Student: A tryptophan sits on one of this target's strands, right in the site the binder covers. What are the two proteins?

Tutor: The target is an RNA-binding protein from a Betaproteobacteria bacterium, possibly a single domain, and its partner is an 89-residue minibinder. All structures and changes in binding here are computed, not measured.

Student: Here is the target: MKLWIGNIAPGTSDDEIKELLKKYSAQLECSTIEHVEGDGSRPAAMIEFSKGSTSALENLRLRLNGMYWKGRALVCSTMRF

And the starting binder: GLSVAEIFRKIYELLKKLFGGKLSKQFDKMIRAYIEEAEKGRFSPEEIANAVNIFRYYDPGGSVKDPEERRRLYRELRELFRELERFAQ

Modelled complex:
């Protein structure tokens, strides 16, 4: 199960992302975070979860999508792969 | 009209041109898997909307020096996203 989180503030750490995920989902367990920098102005992350359900992931996506975090509105989507 | 797979492929090639021939390793692998899957079968409107959200926010930066060429490539990319959004309805 994977989540895309886009429009993350530059310089955001893995620990900050993990803290955000833990705050808004008790049922999901993050296994990996892959950073996608591009030109660095709008970093994104691909988050893989080792534990949880598809409904828990969709609930997390709905909670985070459009949320203002670290000065920006996040863009979240579930990934097909 | 273009298929979803053809649009994904065109976006992939345009992003590579804008980023000097390389994307991040993980993004490259992901978008190639999306192209392959679209060629085999169907993406639902929801899955296409999710792909648009992902691909639109990836910005590889600029390695294209000519301002006119750079502007043309970004315009072309924007048009492809609009085409893809029609499938997401």
């Amino acid at each position: 199960m994977k989540l895309w989180i886009g429009n993350i503030a530059p310089g955001t750490s893995d620990d900050e992302i993990k803290e955000l995920l833990k705050k808004y989902s008790a049922q999901l367990e993050c296994s990996t975070i892959e950073h996608v920098e591009g030109d660095g102005s709008r970093p994104a992350a691909m988050i893989e979860f080792s534990k949880g359900s598809t409904s828990a992931l969709e609930n997390l996506r709905l909670r985070l999508n459009g949320m203002y975090w670290k000065g920006r509105a996040l863009v979240c989507s579930t990934m097909r792969f | 009209g273009l298929s979803v797979a053809e649009i994904f492929r065109k976006i992939y090639e345009l992003l590579k041109k804008l980023f000097g021939g390389k994307l991040s390793k993980q993004f490259d692998k992901m978008i190639r898997a999306y192209i392959e899957e679209a060629e085999k079968g169907r993406f639902s409107p929801e899955e296409i909307a999710n792909a648009v959200n992902i691909f639109r926010y990836y910005d590889p930066g600029g390695s294209v020096k000519d301002p006119e060429e750079r502007r043309r490539l970004y315009r072309e990319l924007r048009e492809l996203f609009r085409e893809l959004e029609r499938f997401a309805q």

The first step is E47->N, in the binder's third helix. What does the glutamate touch?

Tutor: It lies against target R80, forming a salt bridge. The substitution is predicted to diminish binding. No reliable pose emerges, perhaps because a neutral amide cannot replace the charge pairing.

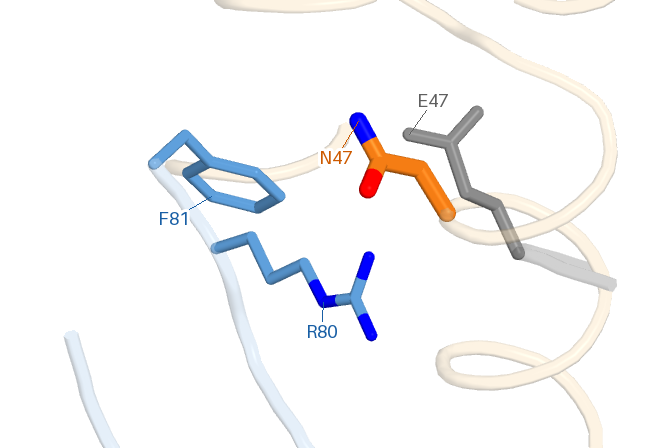
E47->N near target R80 and F81, with the old side chain gray, the new one orange and target residues blue. Dashes in these pictures mark polar contacts in a single prediction; only those that persist from model to model count as bonds in the text.

Student: What about Q26->N, in the second helix?

Tutor: Q26 rests on target E34 and M46. Predicted affinity is higher, so this becomes the parent, the design that later steps build on. N26 hydrogen-bonds to the backbone of target H35, and binder S24 to that of target G38. The shorter amide probably fits the strand's edge better.

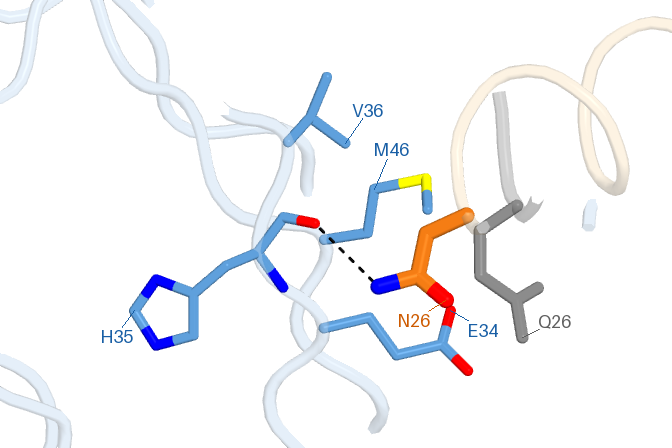
Q26->N beside target E34, H35, V36 and M46.

Student: One turn along, M30->Y?

Tutor: M30 nestles against target M46 and M79. With tyrosine, predicted binding is weaker. The ring adds contact with target W4 and a hydrogen bond to target E34, but binder S24 loses its bond. The extra bulk may nudge the binder out of position.

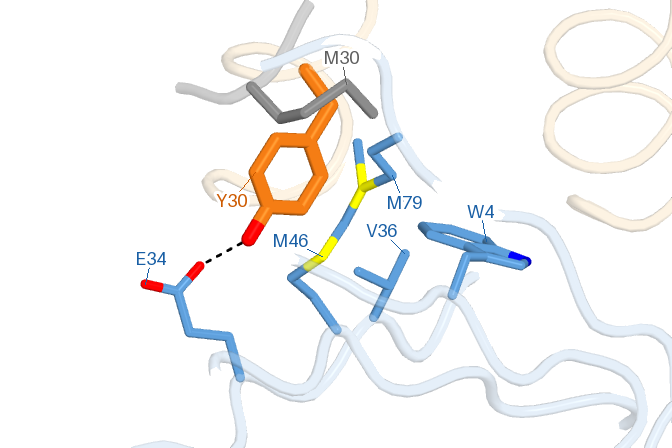
M30->Y among target W4, E34, M46 and M79.

Student: Back in the third helix, how does Y57->D fare?

Tutor: Y57 touches target G6, N7, R42 and V75. Aspartate is predicted to boost binding greatly and joins the parent. It hydrogen-bonds to target W4 and takes over the salt bridge to target R42 from binder D59. A short acid seems well placed to engage both the indole NH and the arginine.

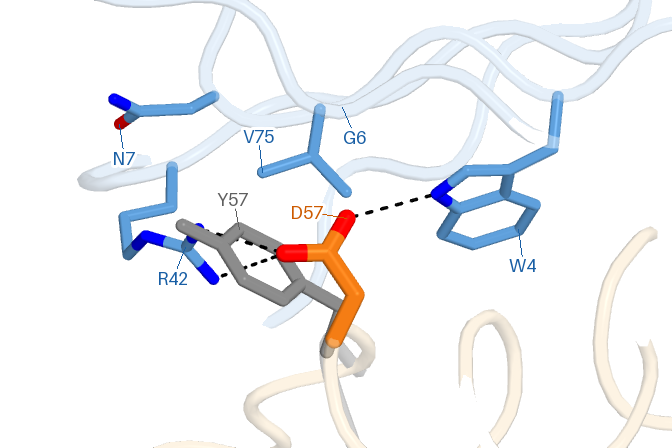
Y57->D with target W4, G6, N7, R42 and V75.

Student: And D57->I?

Tutor: That replaces the acid bonded to target W4 and R42, and predicted affinity is much lower. Isoleucine leans on target W4 and V75 but makes none of those bonds, which likely explains the drop.

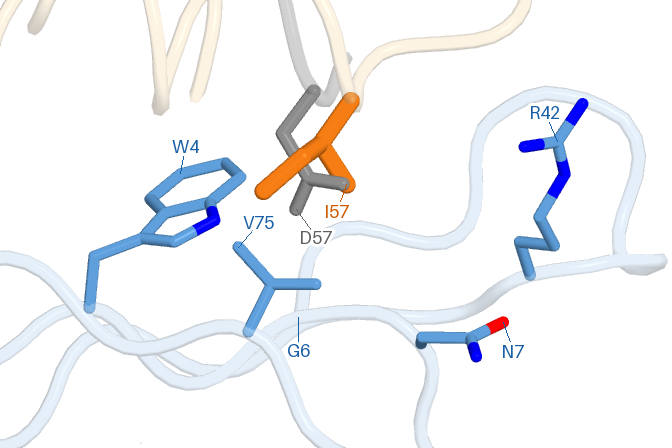
D57->I near target W4, R42 and V75.

Student: Suppose F27->Q and Y58->M come together.

Tutor: Both rings cover target V36, and F27 also meets target W4. The pair is predicted to diminish binding sharply. Q27 keeps only V36, M58 shifts to W4, and binder Y34 lets go of target R80. Lost aromatic packing is a plausible cause, though neither substitution can be singled out.

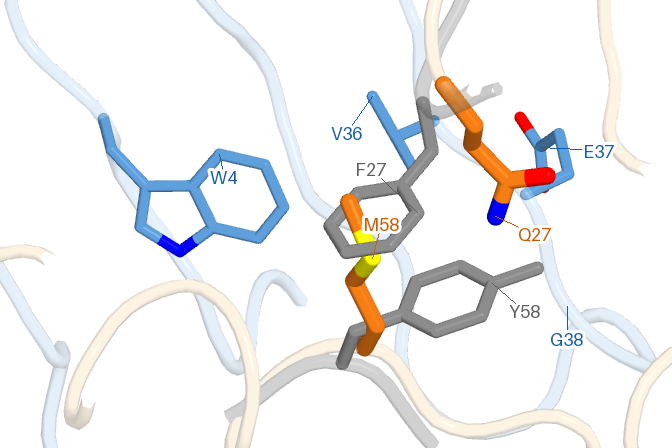
F27->Q and Y58->M around target W4 and V36.

Student: What of I54->L with D57->Y?

Tutor: I54 sits against target W4, S77 and M79, while D57 bonds to target W4 and R42. Predicted binding is far weaker, with no dependable pose. Giving up the aspartate could be enough, so leucine's own effect is unknown.

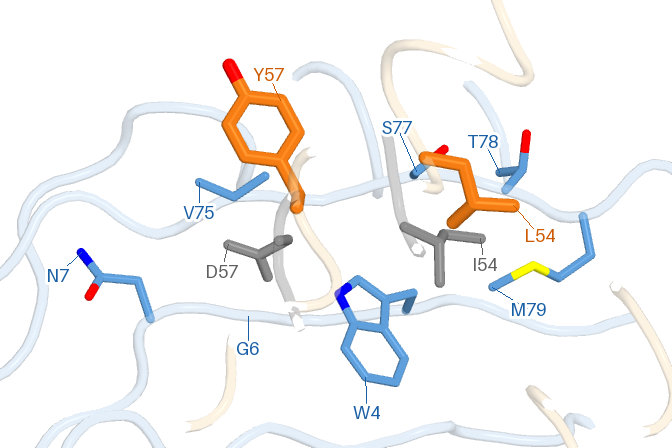
I54->L and D57->Y near target W4, V75, S77 and M79.

Student: Then D57->V alone?

Tutor: Again the partner of target W4 and R42 goes. Predicted affinity is much lower. Valine settles against target W4, V36 and G38, with a backbone bond to target D39, but that apparently cannot make up for the salt bridge and the bond to W4.

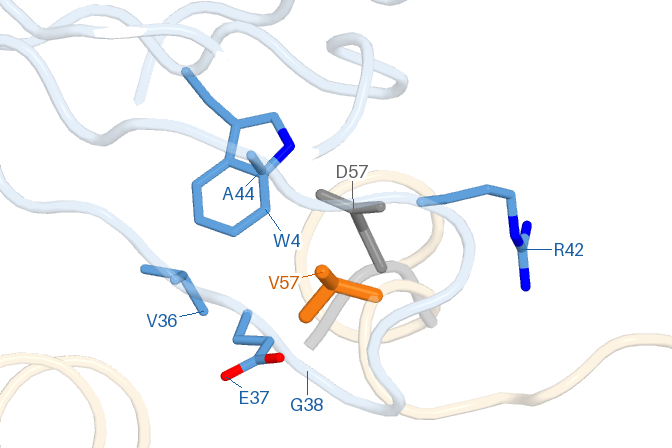
D57->V near target W4, V36, G38 and R42, with the old binder laid onto the new pose.

Student: D57->E keeps the charge. What happens?

Tutor: It lengthens the side chain linking target W4 and R42. Predicted binding is weaker, though by less than with isoleucine or valine. Glutamate retains the salt bridge but loses W4, suggesting that length matters as well as charge.

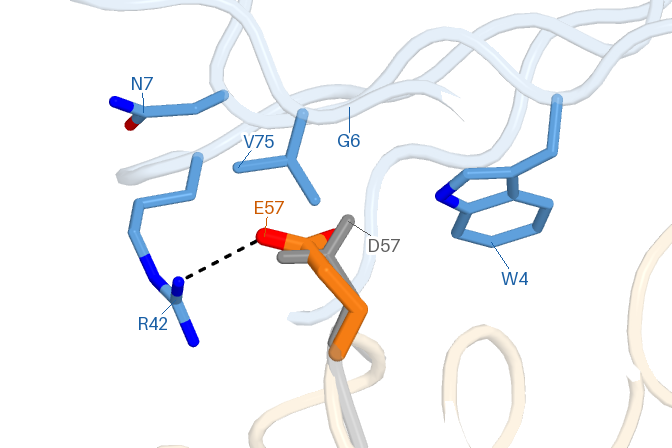
D57->E beside target W4, R42 and V75.

Student: How about F19->Y plus P60->Q?

Tutor: F19, in the first helix, touches target G38; P60, in the third, has no persistent contact. Together the substitutions are predicted to boost binding, and both are kept. Neither new residue holds steadily to the target at this step, so the contacts leave the gain unexplained.

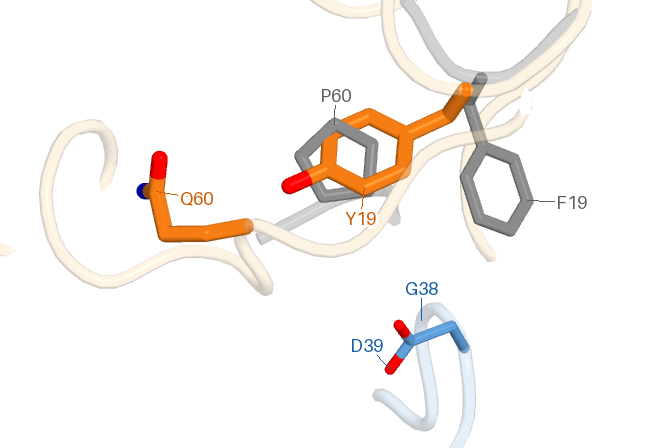
F19->Y and P60->Q with target G38 and D39.

Student: And N53->Q alongside I54->T?

Tutor: N53 only grazes target S77, while I54 spans target W4, S77 and M79. Predicted affinity is far lower. Q53 hydrogen-bonds to the backbone of target C76 and T54 to target S77, but position 54 loses M79 and binder Y34 loses target R80. The new bonds may not repay the lost packing, though either substitution could be responsible.

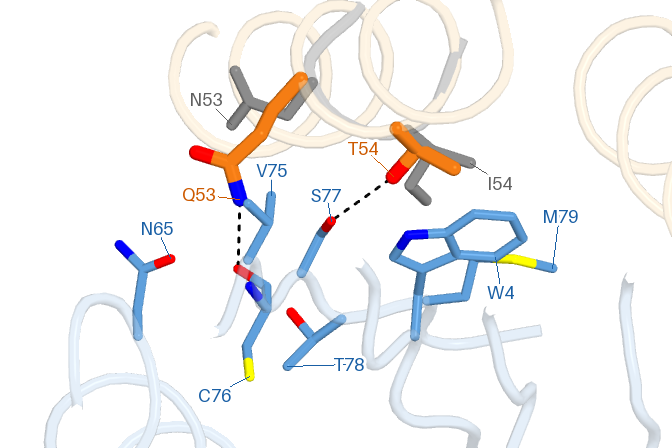
N53->Q and I54->T near target W4, C76, S77 and M79.

Student: What does M30->I do?

Tutor: It swaps the flexible chain on target M46 and M79 for a branched one, and is predicted to diminish binding greatly. I30 keeps both contacts and adds target W4, but binder S24 and Y34 lose their bonds to the target's backbone. That hints at a shifted fit.

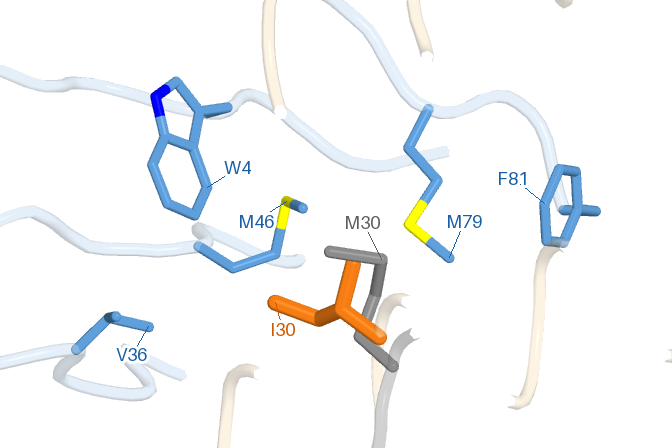
M30->I among target W4, M46 and M79.

Student: And E47->R?

Tutor: This reverses the charge paired with target R80. Predicted binding is much weaker, and no trustworthy pose is found. The two arginines presumably repel each other.

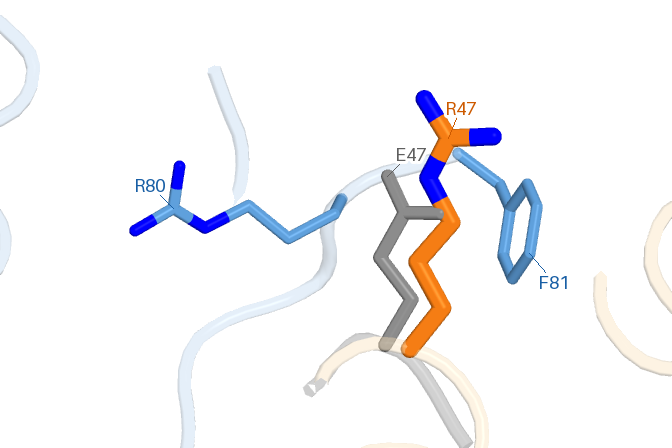
E47->R near target R80 and F81.

Student: What about F43->W, in the loop before the third helix?

Tutor: F43 also rests on target R80. Predicted affinity is essentially unchanged, so the parent stays. Tryptophan makes the same contact, suggesting that either ring serves.

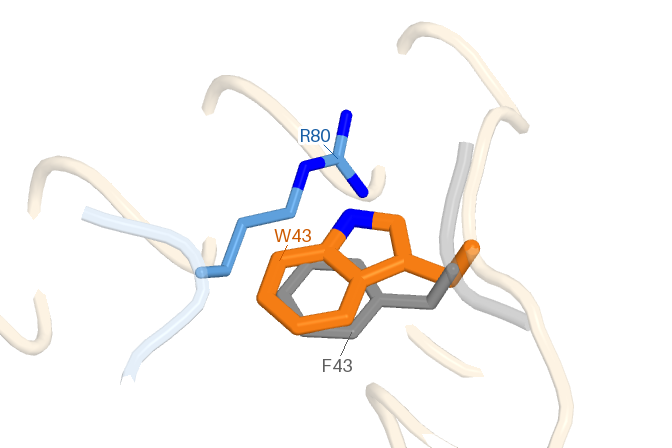
F43->W beside target R80.

Student: Take N53->V with D59->S.

Tutor: N53 brushes target S77, and D59 just reaches target R42. Predicted binding is stronger, and the parent takes both. V53 packs against S77, while S59 has no lasting contact. Binder N50 and G62 gain backbone hydrogen bonds to target S77 and D39, respectively. Closer packing or one less acid near D39 might help; the two effects cannot be separated.

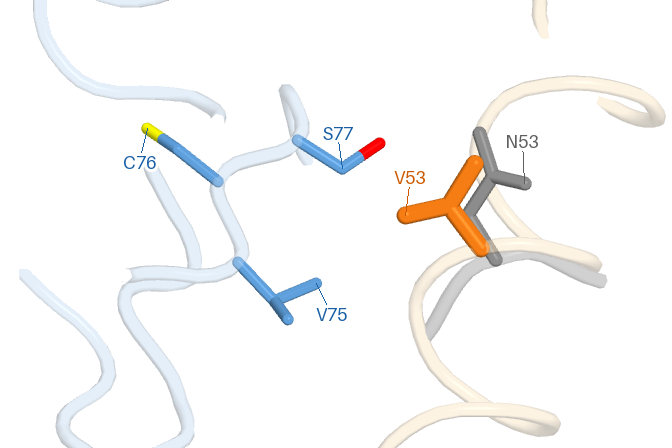
N53->V beside target V75, C76 and S77.

Student: How does E47->D compare?

Tutor: It shortens the acid bridging to target R80, and predicted binding is about the same, so glutamate stays. D47 keeps both the packing and the salt bridge. Charge seems to count more than length here.

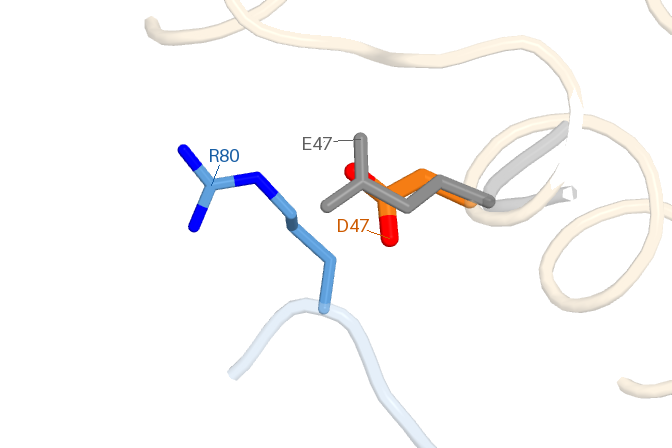
E47->D facing target R80.

Student: What if M30->I is made in the current parent?

Tutor: M30 still lies on target M46 and M79. This time predicted affinity holds about level, and methionine remains. I30 keeps those contacts, and binder S24 and Y34 retain their hydrogen bonds. The earlier penalty may therefore depend on the surrounding design.

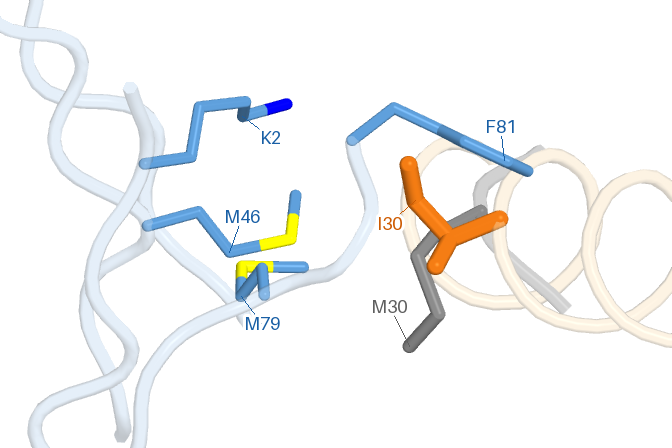
M30->I near target M46, M79 and F81.

Student: And E37->D, in the binder's second helix?

Tutor: Binder E37 lies along target R80 and F81, with a salt bridge to the arginine. Shortening it is predicted to diminish binding. D37 keeps the bridge and F81 but no longer packs against R80, so the extra reach probably matters.

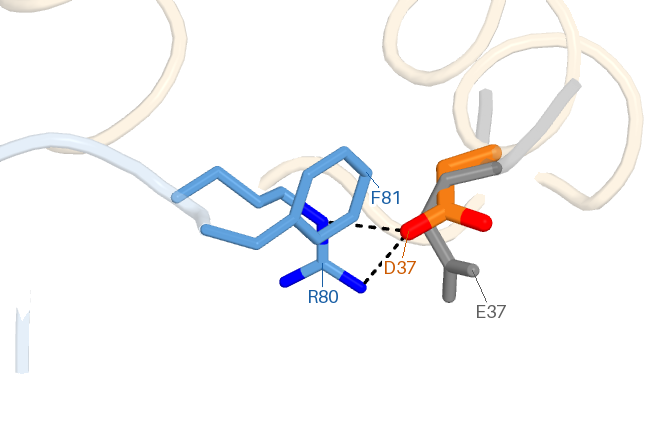
E37->D beside target R80 and F81.

Student: Which design comes out best overall?

Tutor: The one carrying F19->Y, Q26->N, N53->V, Y57->D, D59->S and P60->Q. Its predicted binding is far stronger than the starting binder's, and its interface is modelled with confidence. In that model, Y19 touches target G38 and Q60 touches target R42.

Its sequence is: GLSVAEIFRKIYELLKKLYGGKLSKNFDKMIRAYIEEAEKGRFSPEEIANAVVIFRDYSQGGSVKDPEERRRLYRELRELFRELERFAQ

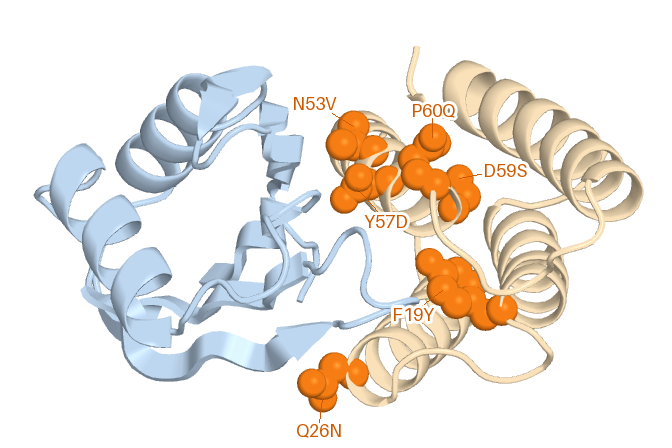
The final complex, with the target pale blue, the binder pale orange and side chains that differ from the start as orange spheres.

Student: So what does this target want from a binder?

Tutor: The predictions favor acids at its two arginines. Binder position 57 does best with aspartate, which engages target R42 and W4 together. Target R80 is best met by glutamate at binder 37, either acid at 47, and phenylalanine or tryptophan at 43.

Between them, the predictions favor nonpolar cover for target W4, V36, M46 and M79, supplied by binder F27, M30, I54 and Y58, although only position 30 is varied alone. At the edges, binder N26, S24 and Y34 hydrogen-bond to the target's backbone.

They argue against a hydrophobic residue at 57, asparagine or arginine at 47, and tyrosine at 30. Be wary, too, of adding a contact at the expense of packing or hydrogen bonds already in place.